The binder covered a surface running from the target's N-terminal strand, across a sheet bearing nonpolar and polar side chains, to the neighboring loops. The target was a C1q domain-containing protein from Pelosinus sp. UFO1, possibly a single domain of it. All structures and binding effects here were predicted, not measured.

Target sequence: MSRTVNITEEIIVVSEGKKDIGKLAFLGNDGKFDPSVIPMQSVSISQCGVNMSADLSIPNDAWTNVTWGKKEYDSAQICNSDQKGFTVDADGLYLIEASVCFEINATGVRYIGITKNGSFIANQDLLAAPQLYYSYLPVQYVGRLKKGDVLQIYVYQSSGGALAVLSAPHGGIDQAHADGGGQPRFTLTQLSN

Starting minibinder, 63 residues: MKKEEIIVSFEYKGKEYSITFQAKEDDDGNFSVKKMRTAHYAEIQYFYSNLSLLALFAFIKKS

In the starting model, the binder's first strand paired with target Arg3, Val5 and Ile7, and its third strand with Val142. Its helix lay over target Leu27, Leu95, Tyr136, Pro138 and Gln140. All replacements were in the binder.

## Step 1: positions 41, 42 and 46

Changing tyrosine 41 to arginine, alanine 42 to glycine and tyrosine 46 to histidine left predicted binding about the same. In the binder's loop, Arg41 found no stable partner and Gly42 only grazed target Tyr133. In its helix, His46 traded packing on target Tyr136 and Gly182 for a hydrogen bond to the Ala178 backbone. The starting design remained the current lead.

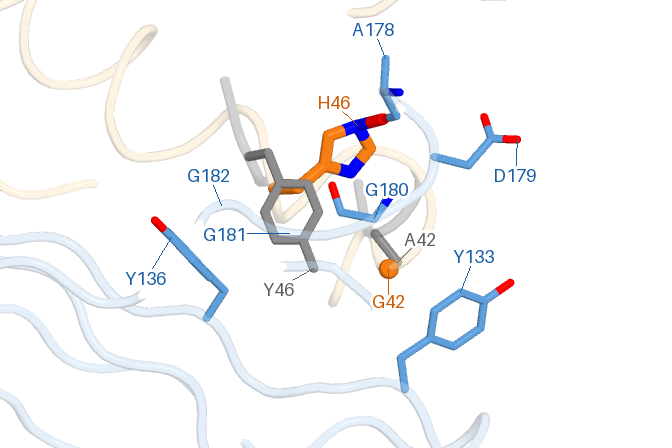
Tyrosine 46 to histidine and alanine 42 to glycine near target Tyr133, Tyr136 and Ala178, with old side chains gray, new ones orange and target residues blue. Only one of the repeated predictions is pictured each time, with dashes for its possible hydrogen bonds; the text follows the consensus of the predictions, so the two can differ.

## Step 2: positions 8, 46 and 53

Valine 8 to isoleucine, tyrosine 46 to histidine and leucine 53 to serine were together predicted to weaken binding, and were dropped. Binder Leu53 had packed against target Leu27, Phe33 and Leu95. Serine instead hydrogen-bonded to Glu97 and Gln140, probably a poor exchange for burying nonpolar surface. Binder Ile8 also lost contact with target Ile7, and the strand pairing loosened.

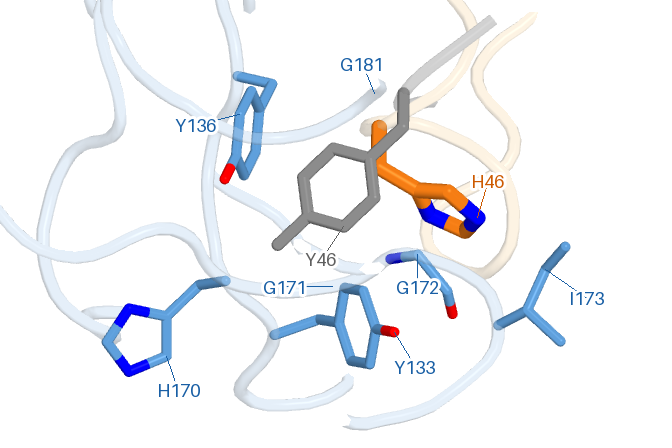
Tyrosine 46 to histidine beside target Tyr136, Ile173 and Gly181.

## Step 3: positions 7, 9 and 60

The calculation disfavored isoleucine 7 to methionine, serine 9 to asparagine and isoleucine 60 to valine. The binder's strand stayed paired, and Asn9 added a hydrogen bond to target Asn6. However, Met7 no longer packed on target Thr4, and the shorter Val60 lost target Val142. The lead was unchanged.

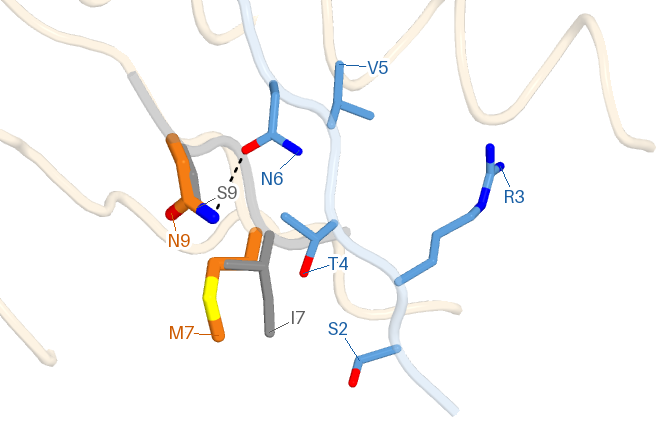
Serine 9 to asparagine and isoleucine 7 to methionine along target Ser2 to Asn6.

## Step 4: positions 35, 42, 45 and 46

Lysine 35 to isoleucine, alanine 42 to glycine, glutamine 45 to glutamate and tyrosine 46 to histidine gave a predicted gain and became the current lead. Binder Ile35, in the third strand, kept its backbone hydrogen bond to target Gln124 and added packing on Gln124 and Leu126, as suits a branched nonpolar side chain. His46 contacted target Tyr136 and His177, while Glu45 still packed on Tyr136 but lost glutamine's hydrogen bonds. The new packing may have helped, but no replacement was tested alone.

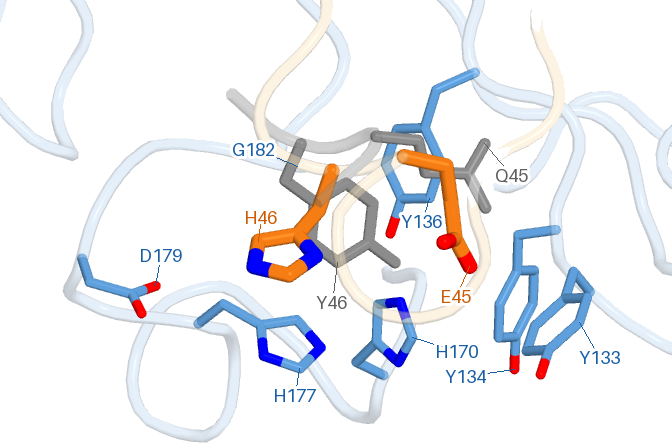
Tyrosine 46 to histidine and glutamine 45 to glutamate near target Tyr134, Tyr136 and His177.

## Step 5: positions 31, 40 and 52

Phenylalanine 31 to leucine, histidine 40 to leucine and serine 52 to lysine were expected to hurt greatly, and were discarded. No reliable bound arrangement emerged, leaving the cause uncertain. In the lead, binder Phe31 had rested on target Val142, and Ser52 had hydrogen-bonded to Gln140 beside Pro138, where lysine may have been too large.

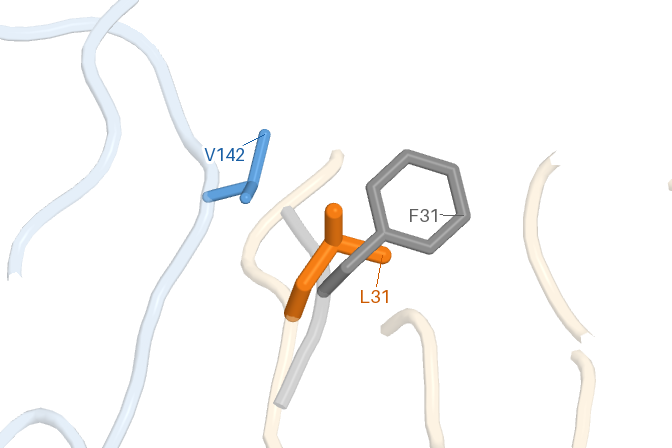
Phenylalanine 31 to leucine beside target Val142, overlaid on the earlier design's pose.

## Step 6: positions 31, 32, 50 and 58

Phenylalanine 31 to asparagine, serine 32 to threonine, asparagine 50 to valine and alanine 58 to glycine brought a large predicted loss. The binder could not be placed with confidence, and the lead stood. Plausible costs included removing the ring from target Val142, losing binder Asn50's hydrogen bond to target Gly180, and putting flexible glycine in the helix.

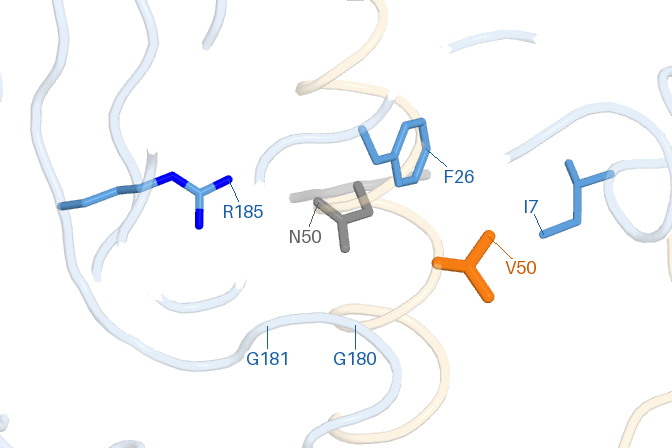
Asparagine 50 to valine near target Phe26 and Gly180, overlaid on the earlier design's pose.

## Step 7: positions 9, 48 and 62

Serine 9 to asparagine, tyrosine 48 to leucine and lysine 62 to asparagine were predicted to strengthen binding, and were carried forward. The contacts did not readily explain this, since all three positions lost contact: with target Val5, with Tyr136 and most of Pro138, and with Arg3, respectively. Elsewhere, binder Arg37 gained packing on target Leu126 and a hydrogen bond to the Tyr136 backbone.

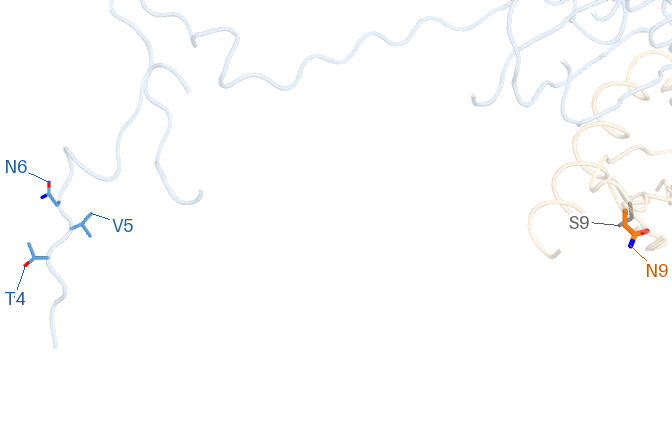
Serine 9 to asparagine opposite target Thr4, Val5 and Asn6.

## Step 8: positions 45, 50, 53 and 60

Glutamate 45 to glutamine, asparagine 50 to serine, leucine 53 to serine and isoleucine 60 to valine were strongly disfavored by the calculation and set aside. Binder Gln45 gained contacts with target Tyr134 and Tyr136, and Ser50 with Phe26. But Ser53 gave up packing on target Leu95, Val60 lost Val142, and Ser52 no longer bonded to Gln140. Shrinking the helix's nonpolar side chains again seemed costly.

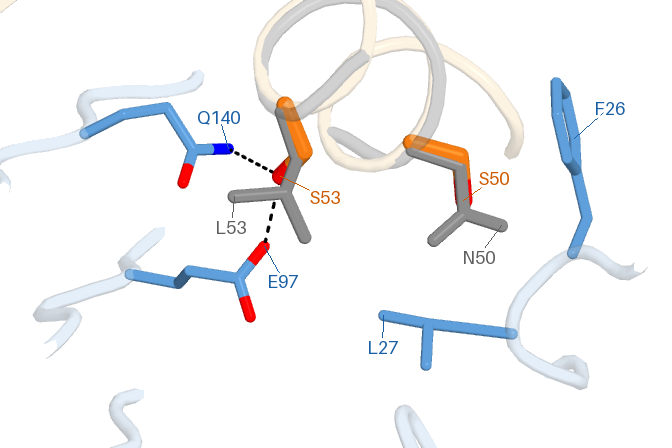
Leucine 53 to serine and asparagine 50 to serine near target Phe26, Leu27, Glu97 and Gln140, with the old binder overlaid on the new pose.

## Step 9: positions 30, 41 and 47

Asparagine 30 to alanine, tyrosine 41 to arginine and phenylalanine 47 to leucine were predicted to be helpful, giving a new lead. Binder Ala30 shed hydrogen bonds but still packed on target Tyr141, and Leu47 only brushed Asp179. Arg41 now lay against target Leu126 and Ala129 and bonded to the Leu127 backbone, while binder Arg37 formed a salt bridge with target Asp125. Arginine can both pack and donate hydrogen bonds, but Arg41 had been idle in step 1, so its role probably depended on its surroundings.

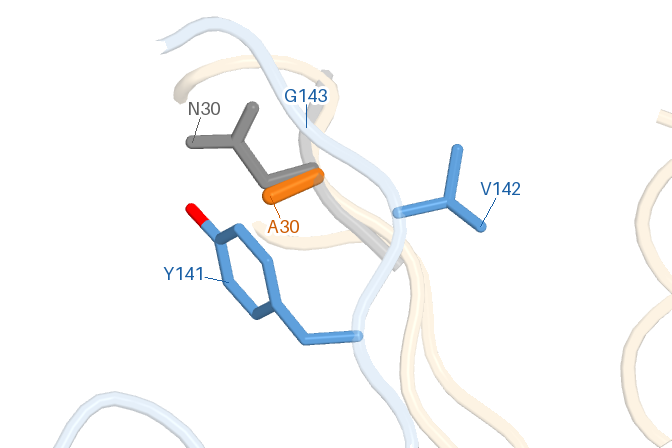
Asparagine 30 to alanine beside target Tyr141, Val142 and Gly143, with the old binder overlaid on the new pose.

## Step 10: positions 9, 29, 31 and 45

Asparagine 9 to arginine, glycine 29 to glutamine, phenylalanine 31 to valine and glutamate 45 to aspartate produced a predicted loss and were not kept. Binder Asn9, which in the current lead bonded to target Val5, Asn6 and Ile7, gave way to a side chain without stable contacts. Val31 kept its backbone pairing with target Val142 but not the packing, and the shorter Asp45 no longer reached Ala129 or Tyr134.

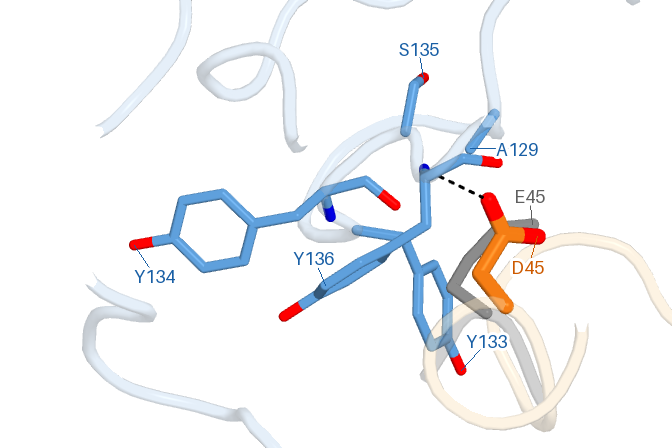
Glutamate 45 to aspartate near target Ala129, Tyr134 and Tyr136.

## Step 11: positions 32, 49 and 60

Serine 32 to threonine, serine 49 to alanine and isoleucine 60 to valine were predicted to be very harmful, and the lead was retained. The model gave no dependable placement. Binder Ser32 and Ser49 had both sat near target Gln140, and Ile60 on Val142, but the old contacts did not explain so large an effect from such small changes.

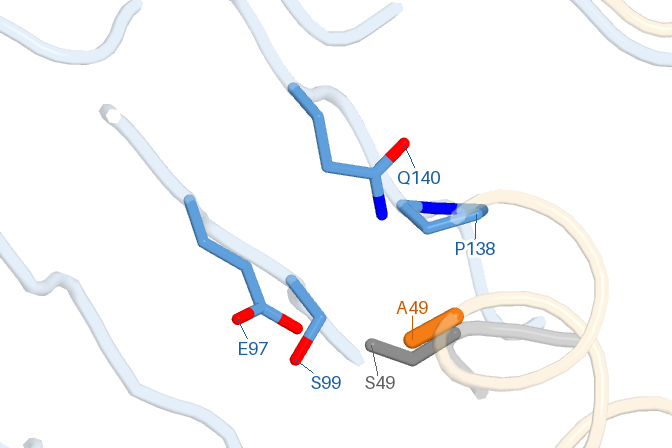
Serine 49 to alanine near target Pro138 and Gln140, overlaid on the earlier design's pose.

## Step 12: positions 8, 32 and 53

Valine 8 to isoleucine, serine 32 to threonine and leucine 53 to serine were expected to weaken binding sharply, and were abandoned. The bound arrangement was again uncertain. Serine removed the binder leucine that had covered target Leu27 and Leu95. All three variants containing binder Thr32 had lacked a reliable placement, suggesting, without proving, that branching there was poorly tolerated.

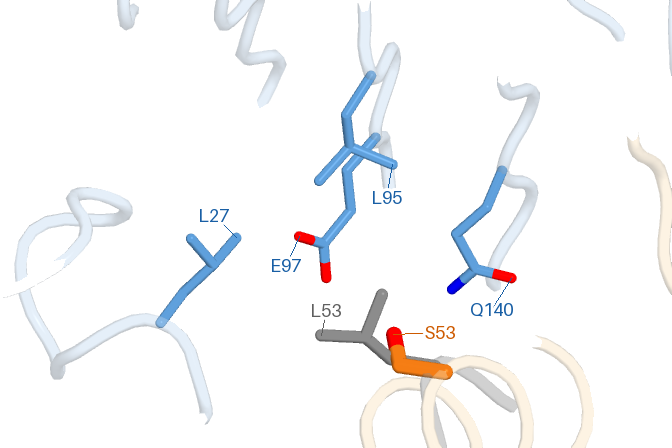
Leucine 53 to serine near target Leu27 and Leu95, overlaid on the earlier design's pose.

## Step 13: positions 7, 12, 36 and 57

Isoleucine 7 to leucine, tyrosine 12 to phenylalanine, methionine 36 to isoleucine and phenylalanine 57 to tryptophan were expected to hurt, so the lead stayed. Binder Leu7 preserved the strand contacts. Phe12, however, lacked the hydroxyl for bonding to target Asp179, and the bulkier Trp57 lost the packing on target Leu95.

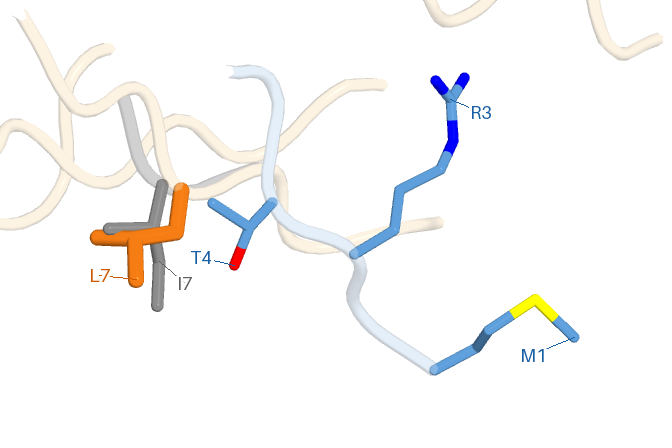
Isoleucine 7 to leucine beside target Met1, Arg3 and Thr4.

## Step 14: positions 43, 46 and 52

The calculation strongly disfavored glutamate 43 to histidine, histidine 46 to tryptophan and serine 52 to asparagine, and none was adopted. Binder His43 and Trp46 packed on the target loop around Ile173, while Asn52 kept the bond to Gln140 but left Pro138. The binder shifted as a whole, perhaps to accommodate the larger side chains, and its Arg37 lost several contacts.

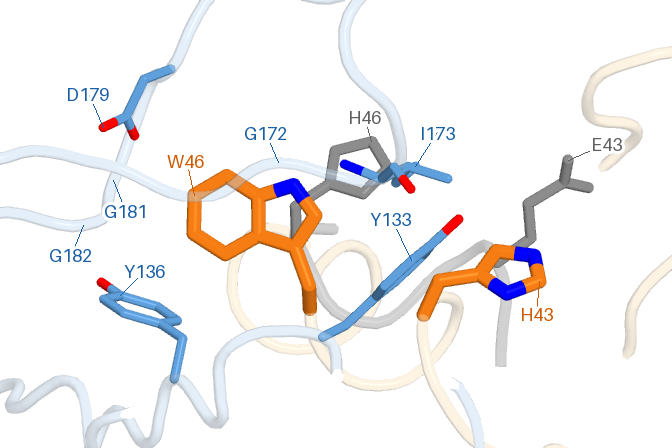
Histidine 46 to tryptophan and glutamate 43 to histidine near target Tyr136, Ile173 and Asp179, with the old binder overlaid on the new pose.

## Step 15: positions 5, 13 and 37

Glutamate 5 to tyrosine, lysine 13 to histidine and arginine 37 to histidine were predicted to be harmless but did not displace the lead. Binder Tyr5 extended the strand pairing to target Met1, and His13 made no lasting contact. His37 gave up arginine's salt bridge to target Asp125, hydrogen bond to Tyr111 and surrounding packing. Either the strand compensated, or those contacts mattered less than they appeared to.

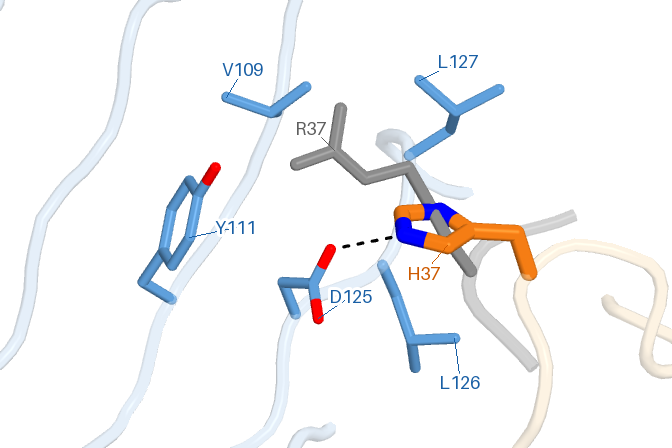
Arginine 37 to histidine near target Val109, Tyr111, Asp125, Leu126 and Leu127.

## The resulting design

The best design combined the replacements of steps 4, 7 and 9. It had a confidently modeled interface and was predicted to bind far better than the start.

Final sequence: MKKEEIIVNFEYKGKEYSITFQAKEDDDGAFSVKIMRTAHRGEIEHLLSNLSLLALFAFIKNS

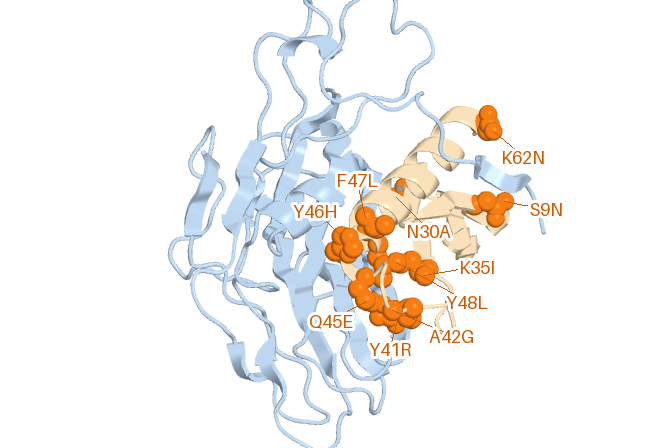
The whole final complex, with the target pale blue, the binder pale orange and side chains differing from the start as orange spheres.

## What the predictions favored

The predictions favored a binder strand paired along target Arg3 to Ile7, together with substantial nonpolar side chains on the sheet. These were binder Phe31 and Ile60 on target Val142, Leu53 and Phe57 around Leu95, and Ile35 on Leu126. Polar sites suited a small serine at binder 52 beside target Gln140 and a tyrosine at 12 for Asp179. Binder Arg41, Glu45 and His46 covered the surface around target Ala129 and Tyr136, while Arg37 appeared replaceable despite its extensive contacts.

Variants that shrank binder positions 31, 53 or 60, enlarged 52, put threonine at 32, or put tryptophan at 46 or 57 were consistently disfavored. Because replacements always came in groups, these preferences remained inferences.